Researcher: The target is a GNAT family acetyltransferase from Bacillota, possibly one domain of it: MENREEINKTSIEYIKGGKELLKSIEPLWEKLNNHHIKKSIYFKEQFRELSFKERKRAMEKGEEKVFFITLARDIVIDKYIGYVIAHISKDNIGEVDSIYIEDEYRGLKIGDVFMKNSLEWIQETGGEKITINVAFGNEEVFKFYARYGFFPRKTTLEKI

The starting nanobody, numbered sequentially along its chain, is: QVQLQESGGGLVQPGGSLRLSCAASGSISSDDLAGWYRQAPGKQREPVAISISPRLTNYAEPVKGRFTISRDNAQNKVYLQMNSLKPEDTAVYYCWLWQFETDKDSWGQGTQVTVSS

Structure prediction before any mutation:
Amino acid sequence: MENREEINKTSIEYIKGGKELLKSIEPLWEKLNNHHIKKSIYFKEQFRELSFKERKRAMEKGEEKVFFITLARDIVIDKYIGYVIAHISKDNIGEVDSIYIEDEYRGLKIGDVFMKNSLEWIQETGGEKITINVAFGNEEVFKFYARYGFFPRKTTLEKI
Amino acid sequence: QVQLQESGGGLVQPGGSLRLSCAASGSISSDDLAGWYRQAPGKQREPVAISISPRLTNYAEPVKGRFTISRDNAQNKVYLQMNSLKPEDTAVYYCWLWQFETDKDSWGQGTQVTVSS
């Protein structure tokens, strides 16, 4: 499995589904959370205290939300290497909740496929006023989201 | 890399309409992103409308309901229909294309739109 020197977009398969895919993203979700711990200055312990089980329960607890998940799979090694979660509230507010892609798979336009799938689903399902939350320390992704017309509107500061 | 040429700008009274056209020197596919940006004097270039796919478009709030982006991939053209124009719409308008296959941006040279009150 370590001999994957030839990664290209034709070896990437996309799997779409609802909340039943949440279990499948667990290893990648933990990697994303570790990234947030590394990037956070004032709230590291809050990220360290979260588990995937608790995060999954919190997402499912929102009985007013419909979820759409896209997974990316490297078909050569049969591993999930990225995911996106989108959701819509009962008042039709859409959100692209989280995107994660393994570092060695960056530059293959996987994020663009994730965004297009998520935005198309939100529109087809009746979602409006689409938002994306970017954790502090990850502002480098603003250029990527700007391509799709997303720009910072406000910043929320939290008391430690 | 595709070259883009805008046309259709000009001087118009408030409440008037203009239709901007952008001709691309190469193919525009359904996977490409196409859009219009504008820059008023002394301000940053800002997005106006982005066609993400044939069925999915994102508009800046100040232009929603007044402007319509469309594209004709068969003729390699992108359009911006601008209705109910206001003095604050005065800017240089730029055509923009991001090609999915090559991951490259292309920008036109811009066309001036002036809405005089």
């Amino acid at each position: 499995m370590e001999n994957r020197e030839e990664i290209n977009k034709t070896s990437i398969e996309y799997i779409k589904g609802g909340k039943e895919l949440l279990k499948s993203i667990e290893p990648l979700w933990e990697k994303l959370n570790n990234h947030h711990i590394k990037k956070s200055i004032y709230f590291k312990e809050q990220f360290r205290e979260l588990s995937f089980k608790e995060r999954k329960r919190a997402m499912e607890k929102g009985e007013e939300k419909v979820f759409f998940i896209t997974l990316a799979r490297d078909i050569v090694i049969d591993k999930y290497i990225g995911y996106v979660i989108a959701h819509i509230s009962k008042d039709n507010i859409g959100e692209v909740d989280s995107i994660y892609i393994e570092d060695e798979y960056r530059g293959l336009k996987i994020g663009d496929v994730f965004m297009k799938n998520s935005l198309e689903w939100i529109q087809e399902t009746g979602g409006e006023k689409i938002t994306i939350n970017v954790a502090f320390g990850n502002e480098e992704v603003f250029k990527f989201y700007a391509r799709y017309g997303f720009f910072p509107r406000k910043t929320t500061l939290e008391k430690i | 890399q595709v070259q883009l040429q805008e046309s259709g700008g000009g001087l118009v009274q408030p409440g008037g309409s203009l239709r901007l056209s952008c001709a691309a020197s190469g193919s525009i596919s359904s996977d490409d992103l196409a859009g219009w940006y504008r820059q008023a004097p002394g301000k940053q270039r800002e997005p106006v409308a982005i066609s993400i796919s044939p069925r999915l478009t994102n508009y800046a709030e100040p232009v929603k309901g007044r402007f319509t982006i469309s594209r004709d991939n068969a003729q390699n053209k992108v359009y911006l229909q601008m209705n109910s124009l206001k003095p604050e719409d005065t800017a240089v308008y730029y055509c923009w294309l991001w090609q999915f296959e090559t991951d490259k941006d292309s920008w036109g040279q811009g066309t001036q739109v002036t809405v005089s009150s």

How does it sit?

Modeller: Every structure and outcome here is a computer prediction, with nothing measured experimentally. The binder's CDR1 lies by target K116, R147 and Y148, and its CDR2 runs along L119 to E124 and Y148. CDR3 covers target K109, D112 and R147 and reaches K9, while framework P47 rests against target F151.

Researcher: Take the replacements D32N and W98Q. Binder D32 grazes target K116, and W98 lies against K109, D112 and R147.

Modeller: This variant is a far poorer predicted binder, with no reliable pose. Losing the broad tryptophan ring may matter, though D32N could contribute.

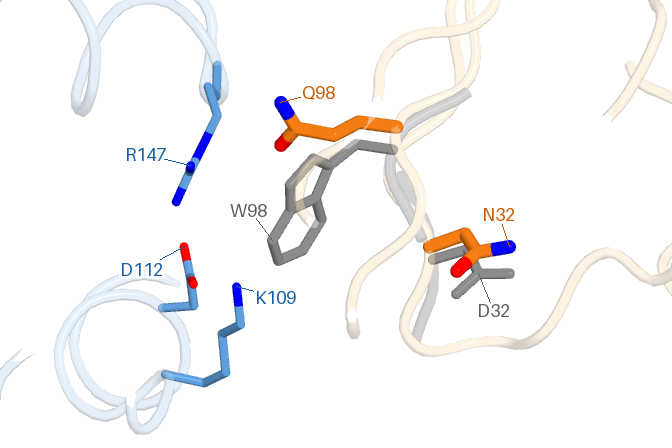
W98Q and D32N near target K109, D112 and R147, with old side chains gray, new ones orange and target residues blue. In every panel, a dashed line is a polar contact in that particular model; the description keeps to bonds found in a majority of the models.

Researcher: What about D31S? The backbone of D31 hydrogen-bonds to target K116.

Modeller: It is computed to be neutral, so the parent sequence stays. Serine keeps the bond, which needs no particular side chain.

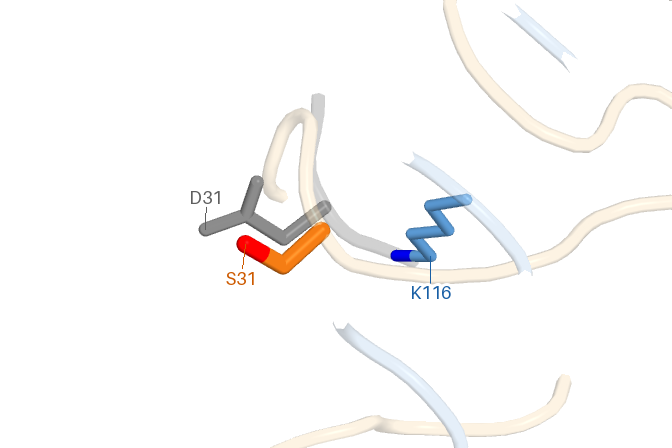
D31S beside target K116.

Researcher: And I50E with D103N? I50 brushes target A146 through G149, and D103 brushes K109 and R147.

Modeller: The pair is predicted to destabilize the complex greatly, leaving its arrangement uncertain. A charge at 50, near target backbone, may be costly, but the edits aren't separated.

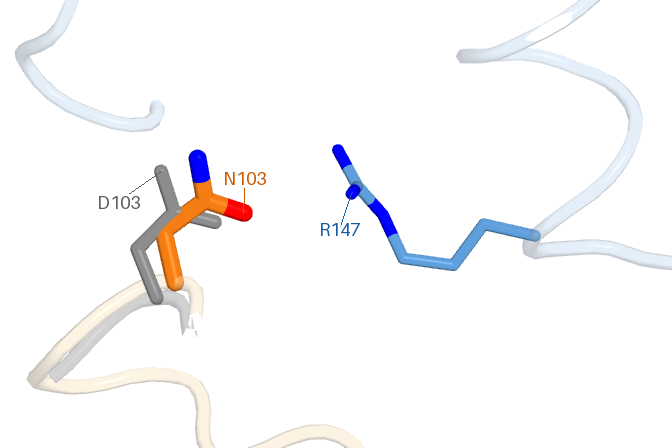
D103N near target R147, overlaid on the parent's pose.

Researcher: Suppose W98Q comes with I52Q. W98 meets target K109, D112 and R147, and I52 leans on Y148.

Modeller: That is computed to be highly unfavorable, and no dependable pose emerges. Both replacements swap hydrophobic surface for a polar amide, so either could be responsible.

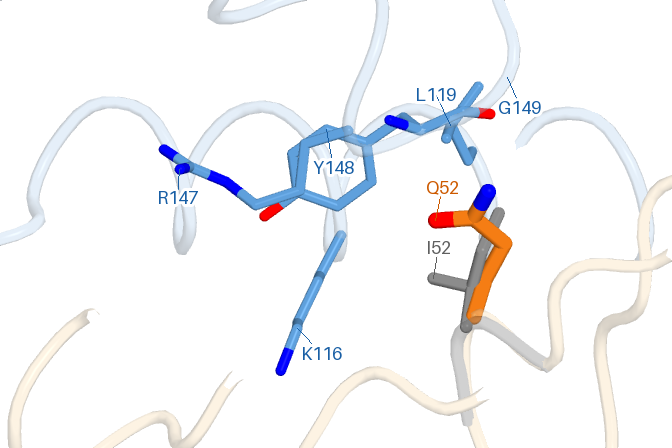
I52Q near target K116, L119 and Y148, overlaid on the parent's pose.

Researcher: In CDR2, consider I52K, R55K and L56V. I52 meets target Y148, and L56 meets L119 and Q123. R55 forms salt bridges with E120 and E124 and a backbone hydrogen bond to Q123.

Modeller: The result is a much poorer predicted binder that cannot be placed with confidence. Lysine at 52 might suffer near target K116, though it shares suspicion with the other replacements.

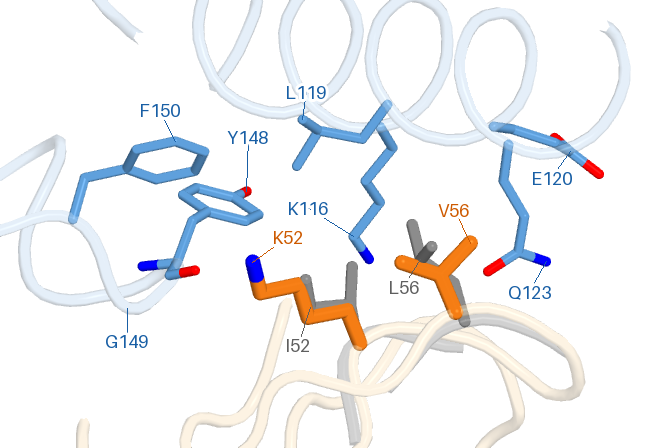
I52K and L56V near target L119, Q123 and Y148, overlaid on the parent's pose.

Researcher: How do L33N and E101D fare? L33 sits against target R147 and Y148, and E101 pairs with K9.

Modeller: They are predicted to stabilize the complex, and this becomes the parent sequence. N33 hydrogen-bonds to target K116 and the backbone of R147, while D101 only skims K109. Binder Y37 now meets F151, and the backbone of I52 bonds to K116. An amide plausibly suits the polar groups around 33, though neither edit is isolated.

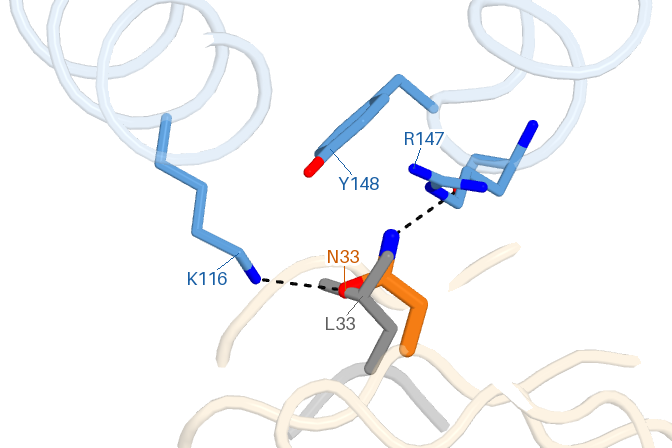
L33N beside target K116, R147 and Y148.

Researcher: What about N58F? N58 hydrogen-bonds to the backbone of target Y148.

Modeller: This is computed to be favorable and is carried forward. F58 rests against target I130, while binder R55 loses its links to E120 and Q123. Covering a hydrophobic side chain with the ring apparently outweighs the lost polar bonds.

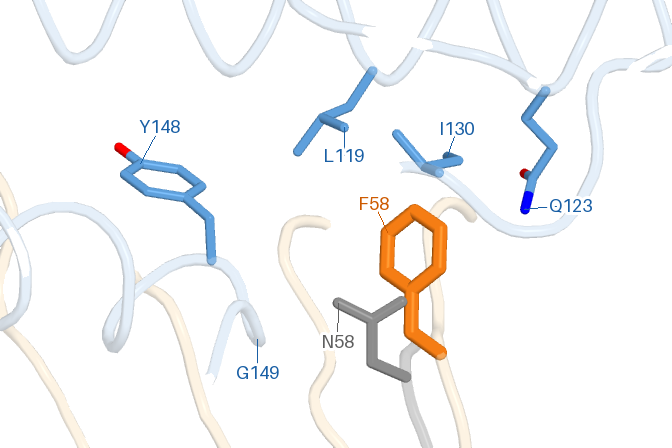
N58F near target I130 and Y148.

Researcher: And L56F with K104R? L56 touches target L119, E120 and Q123, while K104 has no lasting contact.

Modeller: The variant is a far poorer predicted binder. F56 keeps E120 and Q123 but loses L119, and R104 still makes no lasting contact. The ring may be too bulky here.

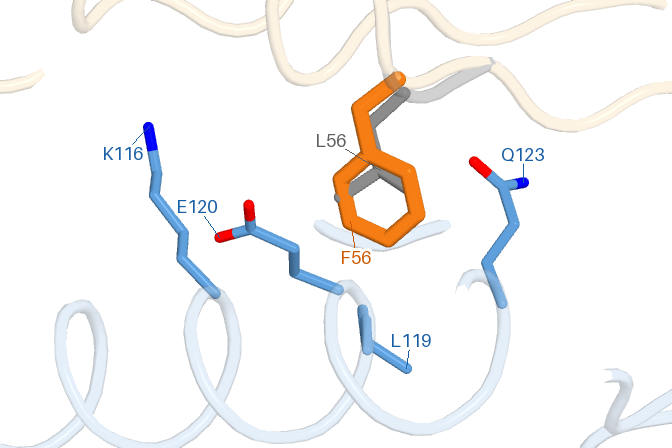
L56F near target L119, E120 and Q123.

Researcher: Take A34V, F58N and Q99T. Of the old residues, only F58 steadily touches the target, at I130.

Modeller: Together they are computed to be unfavorable. N58 regains the Y148 backbone bond but gives up I130, a likely cause, while V34 and T99 stay out of contact. Binder I50 gains F151 and R55 regains Q123, but F100 loses K116 and D103 loses K109.

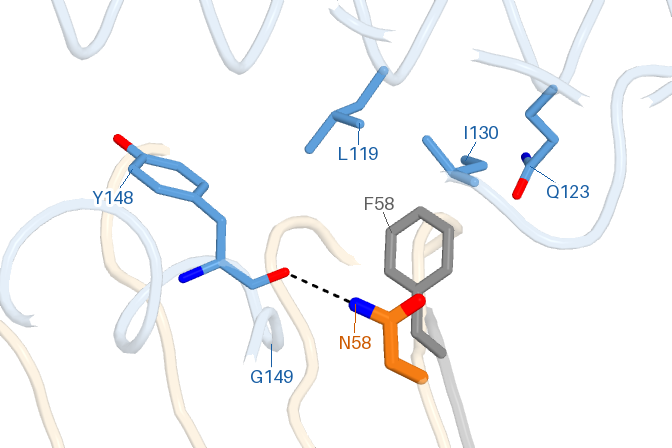
F58N near target I130 and Y148.

Researcher: What of L56N, W96L and D103G? L56 meets target L119, E120 and Q123, and W96 meets R147. D103 touches K109 and forms a salt bridge with R147.

Modeller: They are predicted to destabilize the complex severely, with no trustworthy pose. Removing two partners of R147 at once could explain it, though L56N may add to the damage.

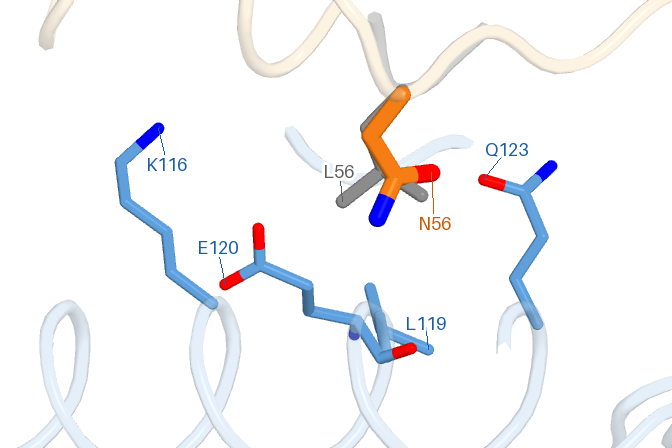
L56N near target L119, E120 and Q123, overlaid on the parent's pose.

Researcher: Consider I50T, T57D and F58L. I50 brushes target A146, R147 and G149, T57 brushes Q123, and F58 covers I130.

Modeller: This is a much poorer predicted binder. All three new residues touch only lightly, and binder I52 and F100 lose contacts with K116. Leucine perhaps cannot fill the ring's space, but the other edits cloud that reading.

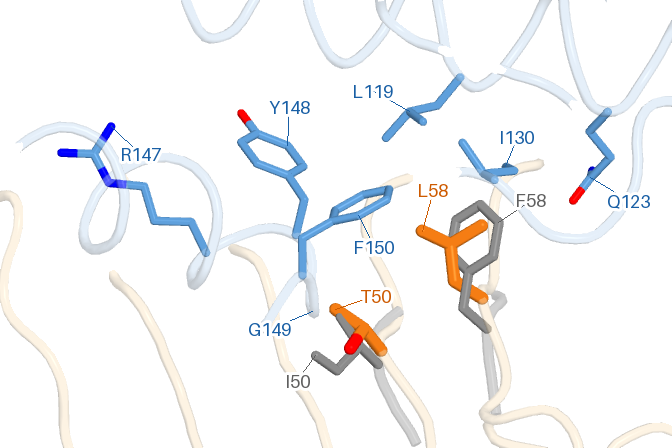
F58L and I50T near target I130, R147 and G149.

Researcher: And R55S with D103N? R55 now only skims target Q123, while D103 touches K109 and pairs with R147.

Modeller: The pair is computed to make little difference, and the parent sequence stays. S55 also skims Q123, and N103 hydrogen-bonds to R147. A neutral partner for that arginine seems enough, which casts more suspicion on I50E earlier.

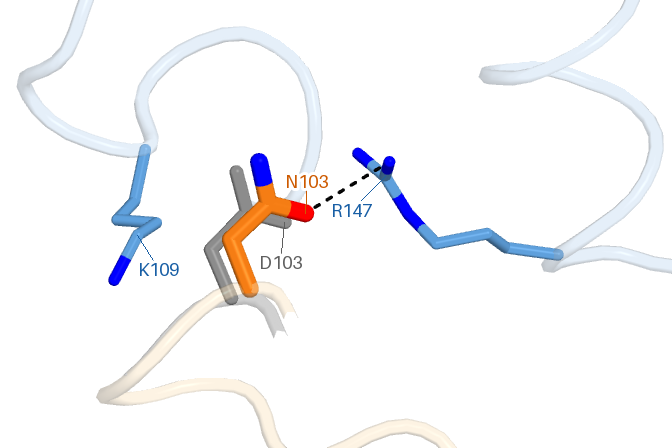
D103N beside target K109 and R147.

Researcher: How about F58D and Q99S? F58 lies against target I130, and Q99 has no stable contact.

Modeller: These are computed to be strongly unfavorable. D58 merely grazes Y148, S99 stays clear, and binder Y37 and L56 lose F151 and E120 respectively. A small charged group is probably a poor match for I130.

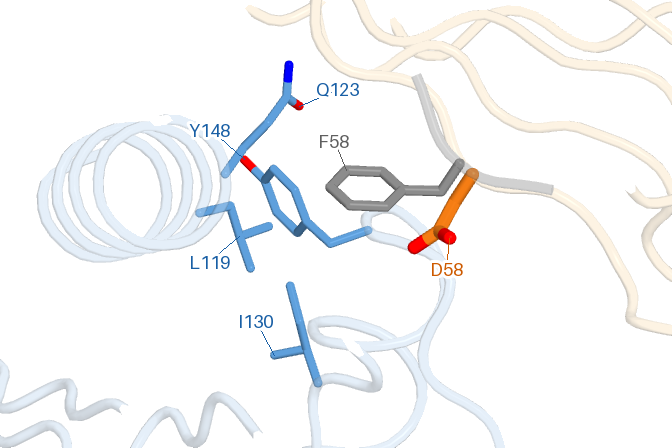
F58D near target I130 and Y148.

Researcher: In CDR3, take W98Y, F100D and D101E. W98 meets target D112 and R147. F100 lies along K109, D112 and K116, with a backbone bond to K109, and D101 brushes K9 and K109.

Modeller: A far poorer predicted binder results. Y98 touches and hydrogen-bonds to R147 but loses D112, and E101 makes no lasting contact. D100 keeps K109 but brings its charge close to D112, while binder N33 and I52 lose their K116 bonds. Repulsion and reduced aromatic cover may both contribute.

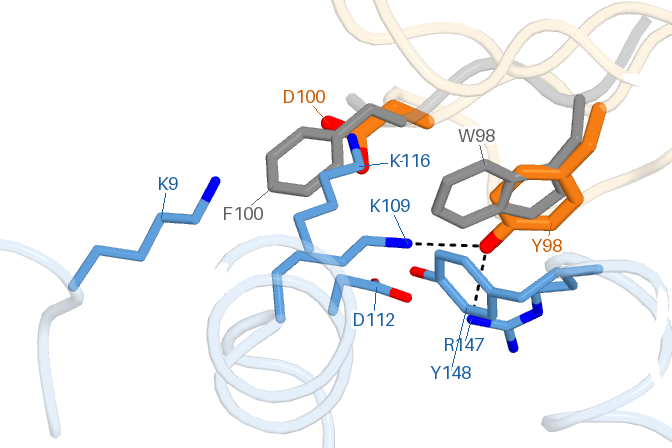
F100D and W98Y near target K109, D112 and R147.

Researcher: What about A34V, L56S and T57A? A34 has no steady contact, L56 touches target L119, E120 and Q123, and T57 skims Q123.

Modeller: This set is predicted to stabilize the complex and becomes the parent sequence. S56 touches E120 and hydrogen-bonds to Q123, as does the backbone of A57, while V34 stays out of contact. Binder I52 gains L119, S53 bonds to E120 and F58 gains Q123, although Y37 loses F151 and D103 loses K109. Smaller side chains may let CDR2 settle against the helix, but no single edit can be credited.

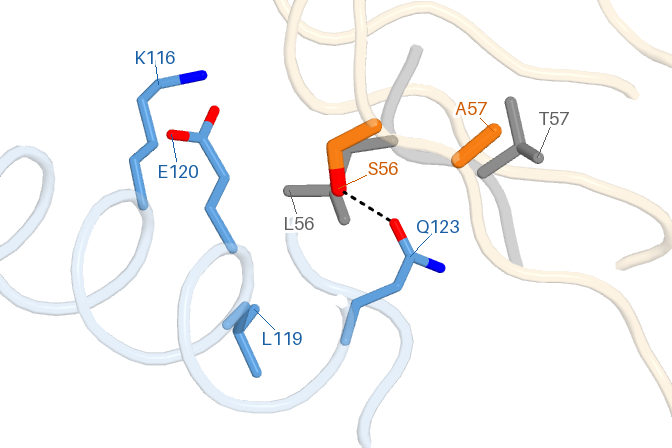
L56S and T57A beside target E120 and Q123.

Researcher: And D32N with I52L? D32 grazes target K116. I52 fits against K116, L119 and Y148, with a backbone bond to K116.

Modeller: That is computed to be very unfavorable. N32 still grazes K116 and L52 keeps the bond, but both L52 and binder F100 stop packing against that lysine. Side-chain shape at 52 or lost charge at 32 might matter, though such small contact changes hardly explain the size of the drop.

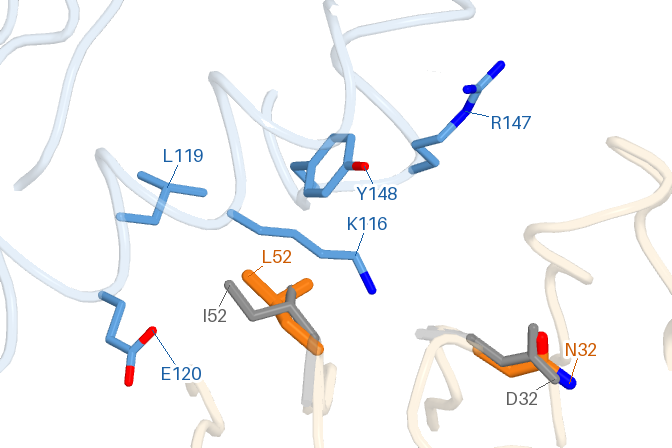
I52L and D32N near target K116, L119 and Y148.

Researcher: Consider I52V and W96L. I52 meets target K116, L119 and Y148, and W96 meets R147.

Modeller: They are predicted to destabilize the complex greatly. V52 retains only Y148 and the backbone bond, and L96 loses contact. Binder R55 replaces S53 as the partner of E120, and D103 regains K109. Both new side chains probably leave gaps.

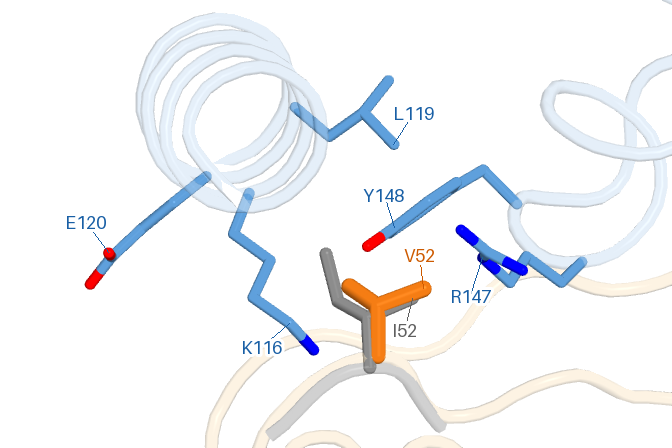
I52V near target K116, L119 and Y148.

Researcher: What of N33V, A57P and D103G? N33 bonds to target K116 and the R147 backbone, the A57 backbone bonds to Q123, and D103 pairs with R147.

Modeller: This is a far poorer predicted binder, with no credible placement. Valine and glycine lack polar side chains, and proline lacks a backbone NH, so each could remove a bond.

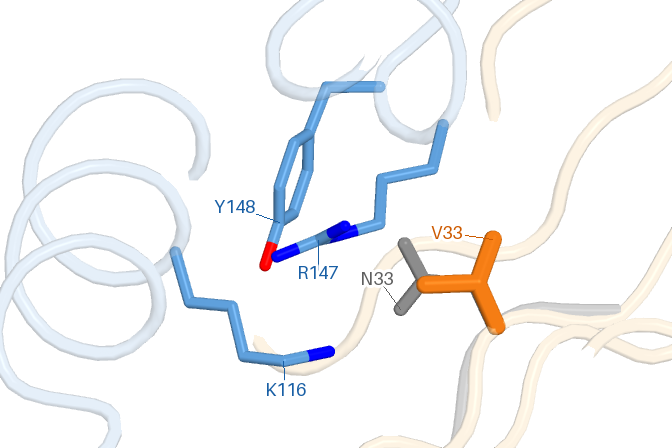
N33V near target K116, R147 and Y148, overlaid on the parent's pose.

Researcher: Which design comes out best, and what does this target want?

Modeller: The best carries L33N, A34V, L56S, T57A, N58F and E101D: QVQLQESGGGLVQPGGSLRLSCAASGSISSDDNVGWYRQAPGKQREPVAISISPRSAFYAEPVKGRFTISRDNAQNKVYLQMNSLKPEDTAVYYCWLWQFDTDKDSWGQGTQVTVSS

It is a far better predicted binder than the start, with a confidently modelled interface.

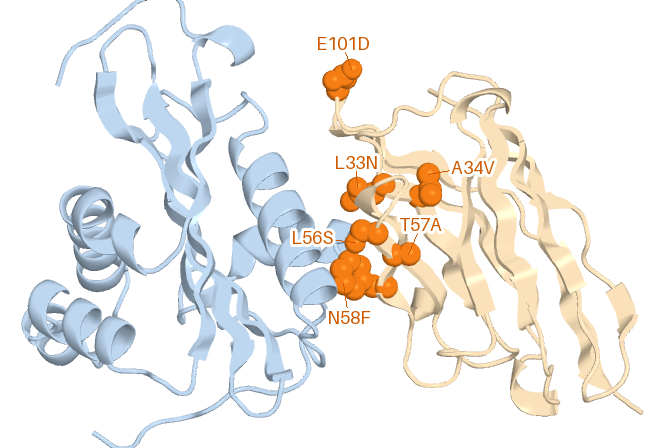
The final complex, target pale blue and binder pale orange, with changed side chains as orange spheres.

The predictions favor phenylalanine at binder 58 against target I130, the one gain isolated by a single replacement. With less certainty, they favor isoleucine at 52 among target K116, L119 and Y148, and large aromatics at 96, 98 and 100 over K109, D112 and R147. The preferred polar partners are asparagine at 33 for K116 and the R147 backbone, and aspartate or asparagine at 103 for R147. Small residues at 56 and 57 suit the helix at E120 and Q123, while 31 and 55 tolerate serine.

They disfavor charge at 50, 52 or 58, an acid at 100 beside target D112, a ring at 56, and shrinking the CDR3 aromatics, although each warning rests on variants with several replacements.